# Mutating a minibinder against an RNA 2',3'-cyclic phosphodiesterase

The target is an RNA 2',3'-cyclic phosphodiesterase from Alphaproteobacteria.

Target sequence: MYRLFAALPVPPEISAPLRKLQKDLPGASWRPEENFHVTLCFYGELSDTQARDLDELLGEIEADAFDLRVEGMGWFGRREPSAVWARIGESDELRALASQCERAARRLGIPLEKHPFTPHITLAYLHGTPLDTVRDWTEAHQAHRSAPFRASLFHLYASIPRRSGGPSRYDPMADYPLRDLRAGFD

Starting binder: MRIGYIGIRKTHIVVEFEARVDGELVRFRIRMRRVGERDGVDEWEAVYRAGDYRDVRRVRISAEASEEEIRRILERIAEEQVEAYREAVR

The predicted pose of the binder on its target:
Amino acid sequence: MYRLFAALPVPPEISAPLRKLQKDLPGASWRPEENFHVTLCFYGELSDTQARDLDELLGEIEADAFDLRVEGMGWFGRREPSAVWARIGESDELRALASQCERAARRLGIPLEKHPFTPHITLAYLHGTPLDTVRDWTEAHQAHRSAPFRASLFHLYASIPRRSGGPSRYDPMADYPLRDLRAGFD
Amino acid sequence: MRIGYIGIRKTHIVVEFEARVDGELVRFRIRMRRVGERDGVDEWEAVYRAGDYRDVRRVRISAEASEEEIRRILERIAEEQVEAYREAVR
């Protein structure tokens, strides 16, 4: 059984500048660029039957493609910082898509943790990083902005631990088109 | 028949189209999910919908089919589905 999540991929023109910022933060375990993503919903460990049912429900989602942008930085962990991330700017379309992905989980009886909707690209997990240090790092990069990028599909990923340790590998198990009428067929 | 959208991905395909059936404009949707692969052929479960009408079929497409070949197959399937719908609502 694998840990599964739905997410948007991050194109190289967005991910490469973010990789250049992955420095000068003690305690950071920097995520590899190939692991960058915008999470829509984390499902956790699912049985084979649940995964197949989820795949079918995600395939039923009807949503138009939309643009996103990176707008600044943030972190999680009130008293003990746990992650630093690039902020995704507000998007009703992204919120709606994430909500549809969560609805699929609820239809299957998959429990979801309640969180404020905070779309982001995780840049590092943090281990023992002081709050002031995290705050200083995020403030130093708060002006970072990206060009818009197009969400025209999303994936269901499996998170697979590496035998050697280090960051998990994310295998795309499925891909789902978003309706992109202006860009024509891809 | 008029195609409004075709989205082709590795594990999912969506076709949206419309056709006039007995004077009524009907909107159709085909969703295909890849459910298997054997000997260079992908097997797809295709769900067809138009209003309350629903049908499910298996479709086989060469794993090496070009995008153009896949489009031709999808257009043929869409035409067949319009005819199946017409018979079902007679």
């Amino acid at each position: 059984m694998y840990r599964l999540f739905a997410a948007l991929p991050v194109p190289p023109e967005i991910s490469a500048p973010l990789r250049k910022l992955q420095k000068d933060l003690p305690g950071a375990s920097w995520r590899p660029e190939e692991n960058f993503h915008v999470t829509l919903c984390f499902y956790g460990e699912l049985s084979d039957t649940q995964a197949r049912d989820l795949d079918e429900l995600l395939g039923e989602i009807e949503a138009d493609a939309f643009d996103l942008r990176v707008e600044g930085m943030g972190w999680f962990g009130r008293r003990e910082p746990s992650a630093v991330w690039a902020r995704i700017g507000e998007s009703d379309e992204l919120r709606a898509l994430a909500s549809q992905c969560e609805r699929a989980a609820r239809r299957l009886g998959i429990p979801l943790e309640k969180h404020p909707f905070t779309p982001h690209i995780t840049l590092a997990y943090l281990h023992g990083t002081p709050l002031d240090t995290v705050r200083d790092w995020t403030e130093a990069h708060q002006a970072h902005r990206s060009a818009p990028f197009r969400a025209s599909l999303f994936h269901l990923y499996a998170s697979i631990p590496r035998r050697s340790g280090g960051p998990s590998r994310y295998d795309p198990m499925a891909d789902y088109p978003l309706r992109d009428l202006r860009a024509g067929f891809d | 028949m008029r195609i409004g959208y075709i989205g082709i991905r590795k594990t999912h395909i969506v076709v949206e189209f419309e056709a006039r059936v007995d004077g009524e404009l009907v909107r159709f949707r085909i969703r295909m999910r890849r459910v298997g692969e054997r000997d260079g052929v992908d097997e797809w479960e295709a769900v067809y919908r138009a209003g309350d009408y629903r049908d499910v079929r298996r479709v086989r497409i060469s794993a090496e089919a070009s995008e153009e070949e896949i489009r031709r197959i999808l257009e043929r399937i869409a035409e067949e589905q319009v005819e199946a719908y017409r018979e079902a609502v007679r």

Nothing here was measured: all structures and effects on binding are a model's predictions.

## Trial 1: G4A, Y5R, H12R

G4A and Y5R in the binder's first strand, plus H12R in its second, make the modelled interaction far weaker than for the starting design, our incumbent. The variant has no reliable placement on the target. In the incumbent, binder Tyr5 and His12 hydrogen-bond to the backbone of target Leu178 and Asp175 respectively, while binder Gly4 only grazes target Leu181. No single mutation can be blamed from this trial.

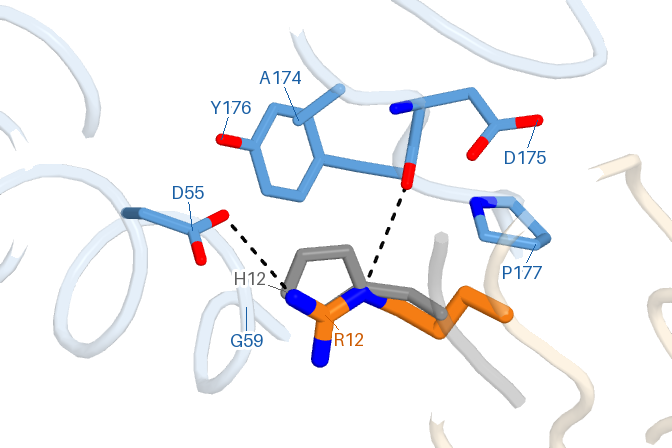
H12R near target Asp55, Asp175 and Tyr176, with the old side chain gray, the new one orange and target residues blue. These views use one predicted model apiece and draw its polar contacts as dashes; only those that persist from model to model count as bonds in the text.

## Trial 2: R9A, K10P, R71Y

The calculation strongly disfavors R9A in the first strand combined with K10P in the following loop and R71Y in the helix. Binder Ala9 still touches target Asp175 and Pro177, but lacks the arginine's contacts with Ser152 and Leu153. Binder Pro10, having no amide hydrogen, rests against target Asp175 without the lysine's backbone hydrogen bond. Binder Tyr71 lies against target Phe185, as the arginine did.

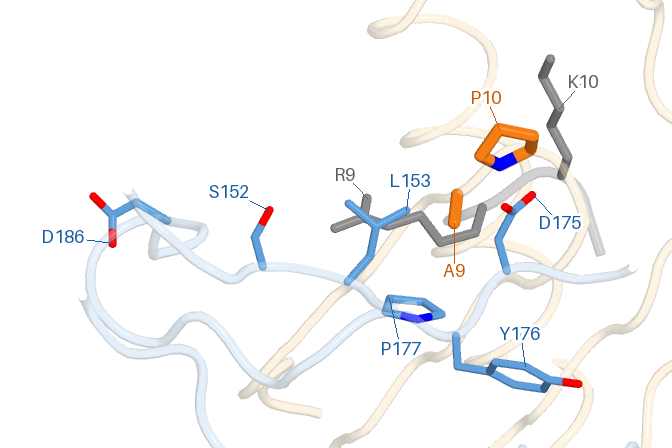
R9A and K10P near target Ser152, Leu153, Asp175 and Pro177.

## Trial 3: R9A, K10P

With just R9A and K10P, the binder is less likely to bind, by the model, though the drop is smaller than in trial 2. The hydrogen bonds to target Ser152 and Asp175 disappear again. A new salt bridge from binder Arg49 to target Glu60 apparently cannot make up for them.

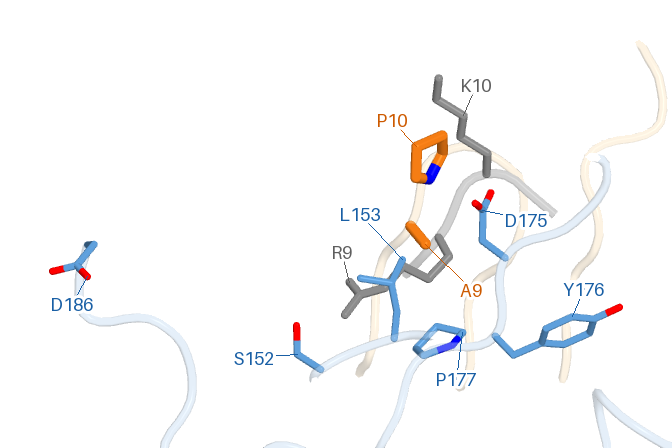
R9A and K10P beside target Ser152, Asp175 and Pro177.

## Trial 4: Y5R

Y5R alone makes the modelled interaction much weaker, leaving no trustworthy pose. Binder Tyr5 had lain against target Arg179 while hydrogen-bonding to the Leu178 backbone. In this arrangement, arginine probably gives up that support and puts one positive charge beside another. This mutation could by itself account for trial 1.

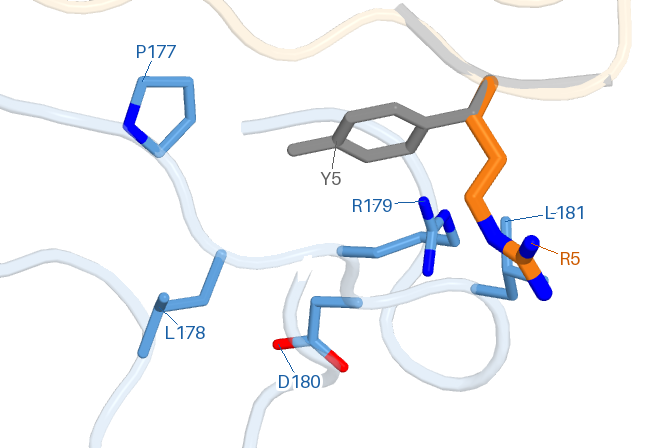
Y5R laid onto the incumbent's pose, near target Leu178 and Arg179.

## Trial 5: K10P, R71Y

Pairing K10P with R71Y is heavily disfavored by the calculation. The model cannot settle on a complex, so there are no new contacts to read. Proline cannot donate the backbone hydrogen bond that binder Lys10 likely gives target Asp175, but the change at binder position 71, next to target Phe185, may also contribute.

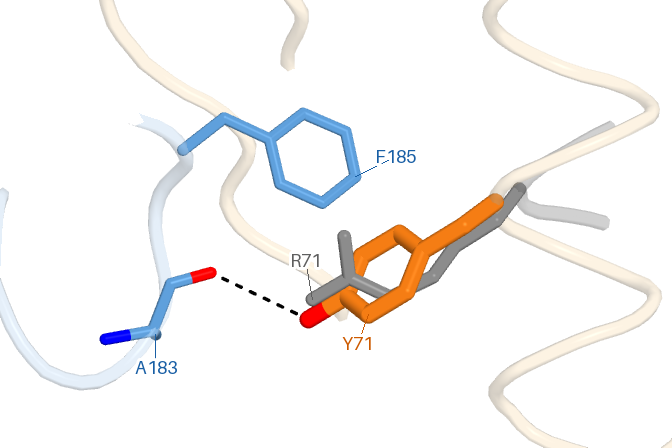
R71Y with target Ala183 and Phe185.

## Trial 6: K10P, H12R, R71Y

Together, K10P, H12R and R71Y leave the binder far less likely to bind, by the model. Again there is no dependable pose. Binder Lys10 and His12 both hydrogen-bonded to target Asp175, so this set alters two neighboring attachments at once. Adding H12R does not rescue the previous pair.

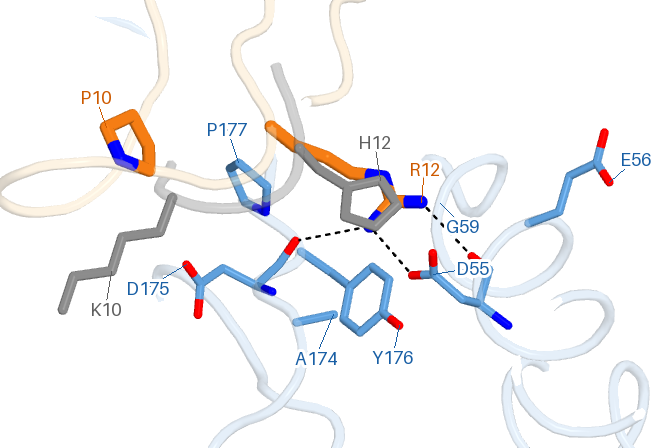
H12R and K10P near target Asp55, Asp175 and Tyr176.

## Trial 7: Y5R, I8R

The modelled interaction gets much weaker with Y5R and I8R, both in the first strand. Binder Ile8 had no consistent contact with the target, and the variant finds no convincing placement. Y5R did the same alone, so this says little about position 8.

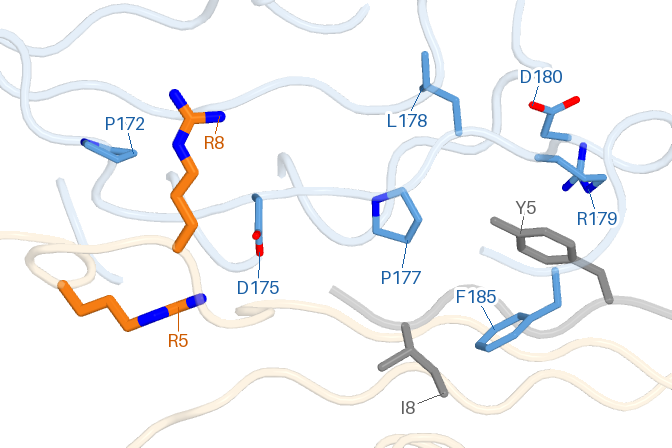
Y5R and I8R laid onto the incumbent's pose, near target Asp175, Pro177 and Arg179.

## Trial 8: R9A, R71Y

R9A with R71Y is favored by the calculation, and this variant becomes the incumbent. Binder Ala9 keeps only a contact with target Asp175, Tyr71 makes no lasting target contact, and binder Lys10 now also packs against Asp175. These mostly reduced contacts do not explain the gain. Trial 2 differs only by having K10P as well, so proline is costly in this background.

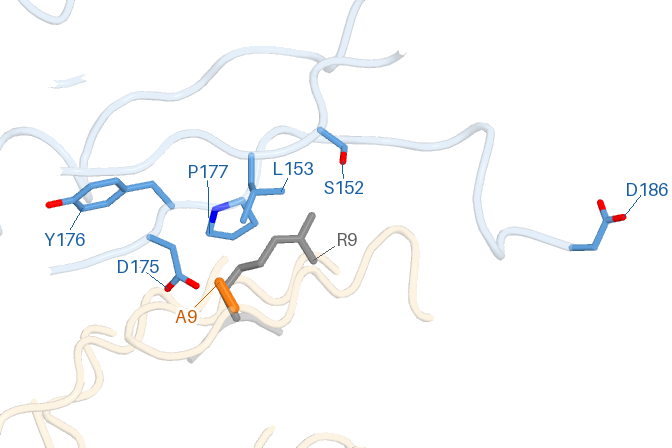
R9A near target Leu153, Asp175 and Pro177.

## Trial 9: H12R

Adding H12R to the new incumbent makes the modelled interaction weaker. Binder His12 packed against target Tyr176. Arginine keeps that contact, adds Asp175 and Pro177, and reaches Asp55 on a target helix with a salt bridge and a hydrogen bond. However, binder Arg33 loses its own bridge to Asp55, and binder Tyr5 and Lys10 each lose a contact. The arginine may be displacing a partner more than adding one.

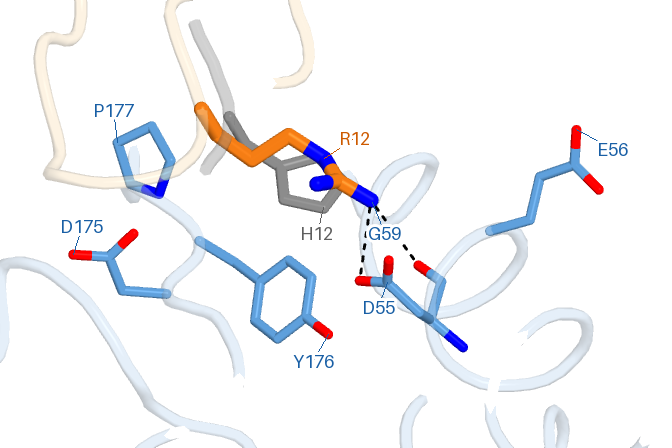
H12R with target Asp55, Asp175, Tyr176 and Pro177.

## Trial 10: G4A

G4A leaves the modelled interaction essentially unchanged, and the incumbent stays. Glycine and alanine at this binder position both merely brush target Leu181, so the extra methyl group seems to have nothing to pack against.

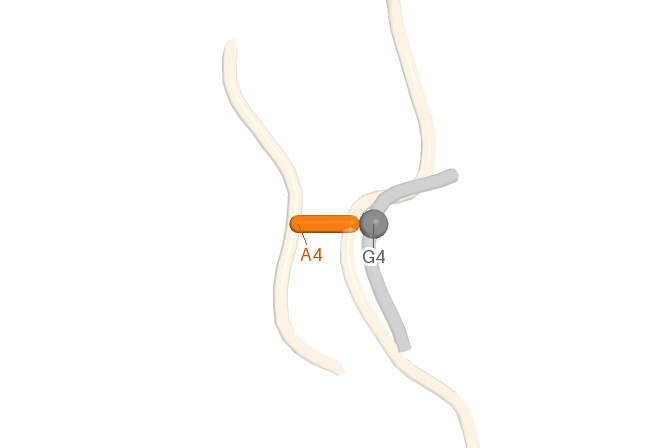
G4A, with no target residue close enough to be drawn.

## Trial 11: K10P, H12R, E16D

With K10P, H12R and the second-strand mutation E16D, the binder is more likely to bind, by the model, and we have a new incumbent. Binder Pro10 gives up the backbone hydrogen bond to target Asp175 but still touches it. Binder Arg12 forms a salt bridge with target Asp55, hydrogen-bonds with Asp175 and lies along Tyr176 and Pro177. The shorter binder Asp16 keeps the bridge to target Arg179.

The pose also shifts. Binder Gly4 and Ile6 now pair backbone to backbone with target Arg182 and Asp180, as neighboring strands in a sheet do, while binder Tyr5 lets go of the Leu178 backbone. That pairing may explain why two previously costly mutations now fit, but none of the three can take sole credit.

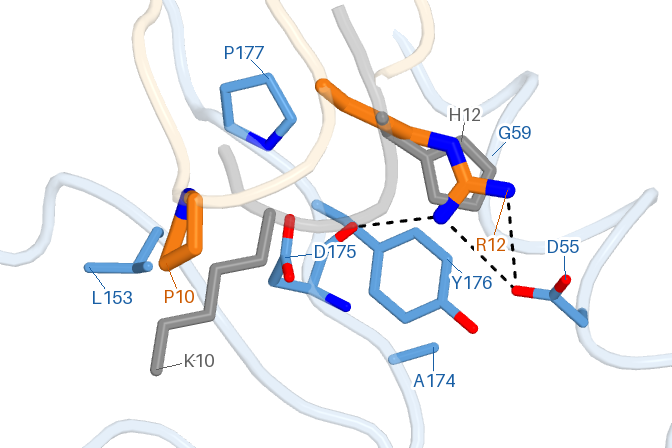
H12R and K10P near target Asp55, Asp175, Tyr176 and Pro177.

## Trial 12: D16S, R29K, Y71H

The calculation is indifferent to the combination of D16S, R29K in the third strand, and Y71H, so it is not kept. Binder Ser16 loses the salt bridge to target Arg179, while Lys29 preserves the one to target Glu62. Binder His71 only skims target Ala183, where tyrosine packed on Arg182. The lost contacts appear dispensable, unless the mutations offset one another.

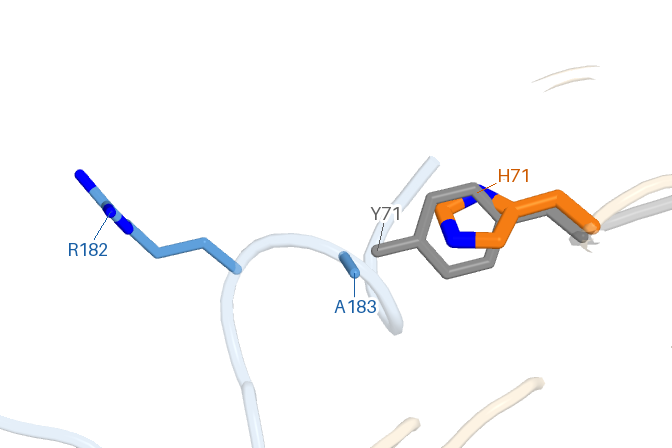
Y71H near target Arg182 and Ala183.

## Trial 13: R12Y

R12Y makes the modelled interaction far weaker, with no credible pose remaining. Binder Arg12 had linked Asp55 on the target's helix to Asp175, Tyr176 and Pro177 on its strand. A stiff, uncharged ring cannot form the salt bridge and probably fits this arrangement poorly.

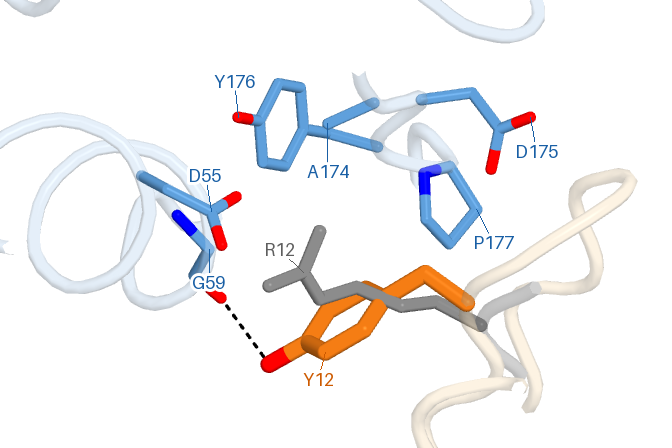
R12Y near target Asp55, Asp175 and Tyr176.

## Trial 14: G4A

On the current incumbent, G4A makes the modelled interaction stronger and is carried forward. Binder Ala4 keeps the glycine's backbone hydrogen bond with target Arg182 and adds packing against Phe185. Binder Leu74 also meets that ring, and binder Arg2 gains a backbone hydrogen bond with it. The methyl group that made no difference in trial 10 probably helps because the shifted pose gives it a hydrophobic partner.

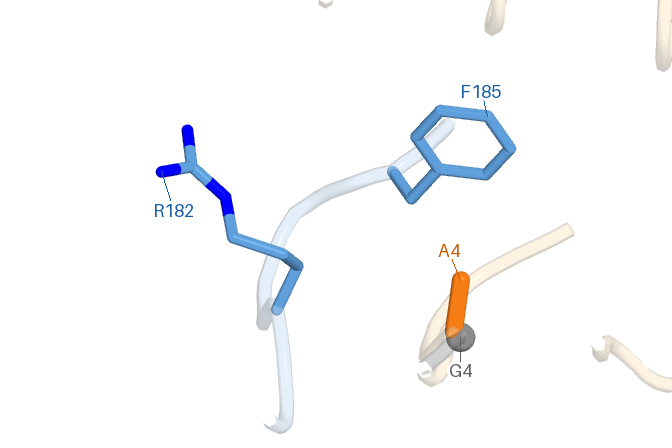
G4A with target Arg182 and Phe185.

## Trial 15: Y5R, D52E

With Y5R and the loop mutation D52E, the binder is about as likely to bind, by the model, and the incumbent stands. Binder Arg5 packs on target Arg179 and Leu181, as tyrosine did, and a new salt bridge to target Asp64 may offset repulsion from Arg179. Unlike in trial 4, there is also no Leu178 hydrogen bond to lose. Binder position 52 makes no stable target contact with either acid.

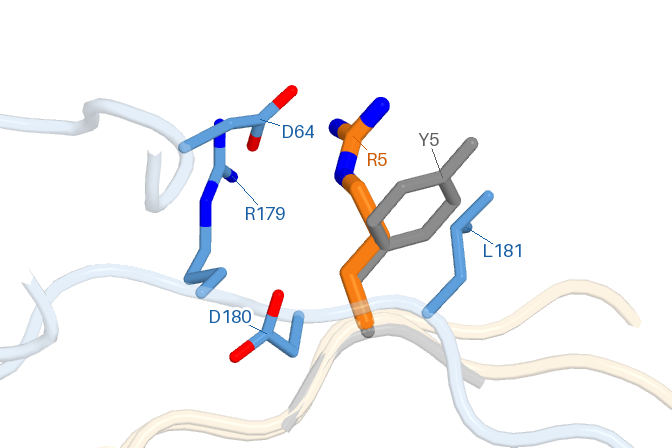
Y5R among target Asp64, Arg179 and Leu181.

## Trial 16: Y5R, E24R

Y5R with E24R, in the third strand, is neither favored nor disfavored by the calculation and is not kept. Binder Arg5 again bridges to target Asp64 while sitting near Arg179. Binder position 24 has no persistent target contact with either charge. Together with trial 15, this suggests that the present pose tolerates Arg5 without benefiting from it.

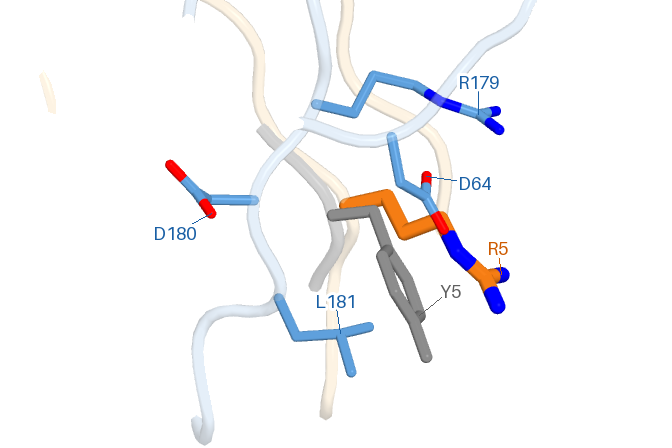
Y5R beside target Asp64, Arg179 and Leu181.

## Trial 17: R2E

The modelled interaction holds steady with R2E, near the binder's N-terminus, and the incumbent remains. Binder Arg2 made backbone hydrogen bonds with target Gly184 and Phe185, whereas glutamate only grazes Phe185 and Asp186. Those bonds between chain ends seem to contribute little.

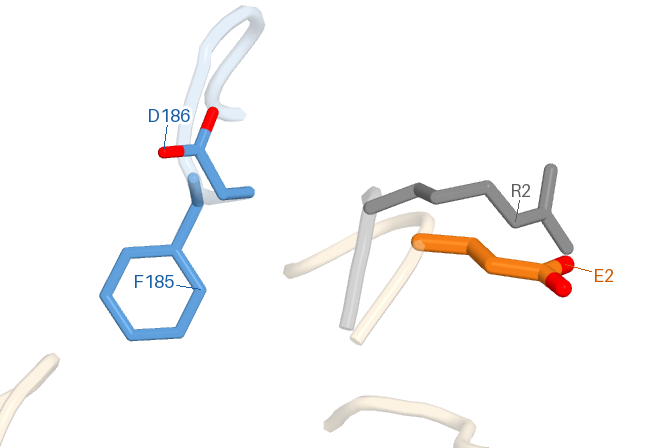
R2E near target Phe185 and Asp186.

## Trial 18: R12M

After R12M, the binder is far less likely to bind, by the model. Binder Met12 still packs on target Tyr176 and Pro177, keeps its backbone hydrogen bond to Asp175 and also touches Gly59. It loses the Asp55 salt bridge and the hydrogen bond to the Asp175 backbone. The pose shifts, and binder Arg2 loses its backbone pairing. A long, flexible side chain seems insufficient here without arginine's charged, hydrogen-bonding tip.

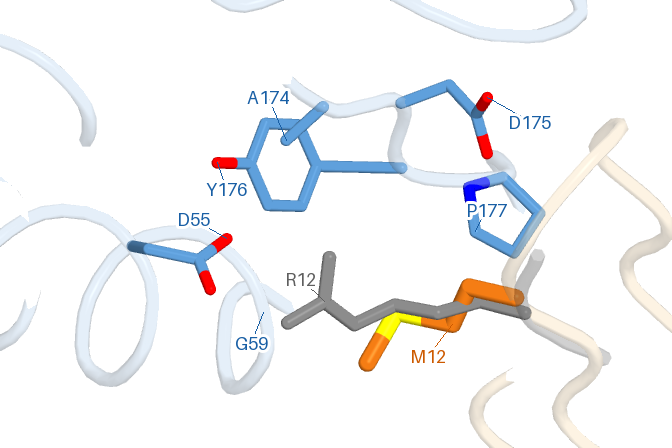
R12M near target Asp55, Gly59, Tyr176 and Pro177.

## The resulting design and what the target wants

The best design is the incumbent from trial 14, carrying G4A, R9A, K10P, H12R, E16D and R71Y. Its modelled interaction is far stronger than the starting design's, and its interface is predicted with confidence.

Final binder: MRIAYIGIAPTRIVVDFEARVDGELVRFRIRMRRVGERDGVDEWEAVYRAGDYRDVRRVRISAEASEEEIYRILERIAEEQVEAYREAVR

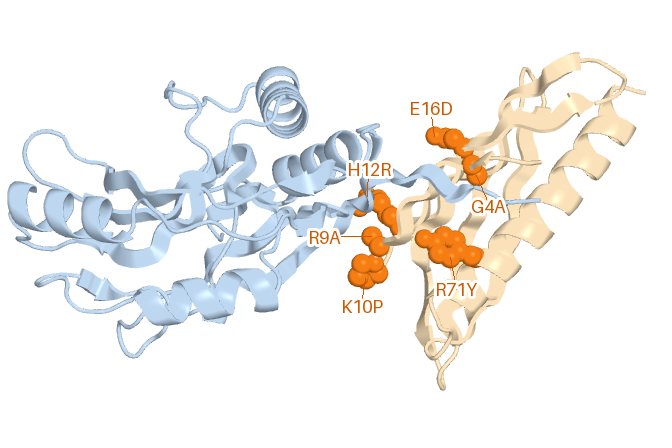
The whole final complex, with the target pale blue, the binder pale orange and the side chains that differ from the start as orange spheres.

The predictions favor a binder that runs along the target's C-terminal strand, with binder positions 4 and 6 pairing with the backbone of target Arg182 and Asp180. At one end, target Phe185 suits hydrophobic neighbors: binder Ala4, Ile6, Val15, Leu74 and Ala78 all pack against it, and alanine is preferred to glycine at position 4.

At the other end, binder Thr11 hydrogen-bonds with target Asp175, and the small Ala9 rests on Leu153, Asp175 and Pro177. Binder position 12 is the most sensitive site tested in this pose. The predictions favor arginine there, reaching target Asp55 while lying across Tyr176 and Pro177, and argue against tyrosine or methionine. Binder positions 2, 5, 16, 29 and 71 look more forgiving.

The calculations also caution against moving mutations between poses. Pro10 and Arg12 are favored only as a set with Asp16, and arginine at position 5 is best avoided while Tyr5 still holds the target's Leu178 backbone.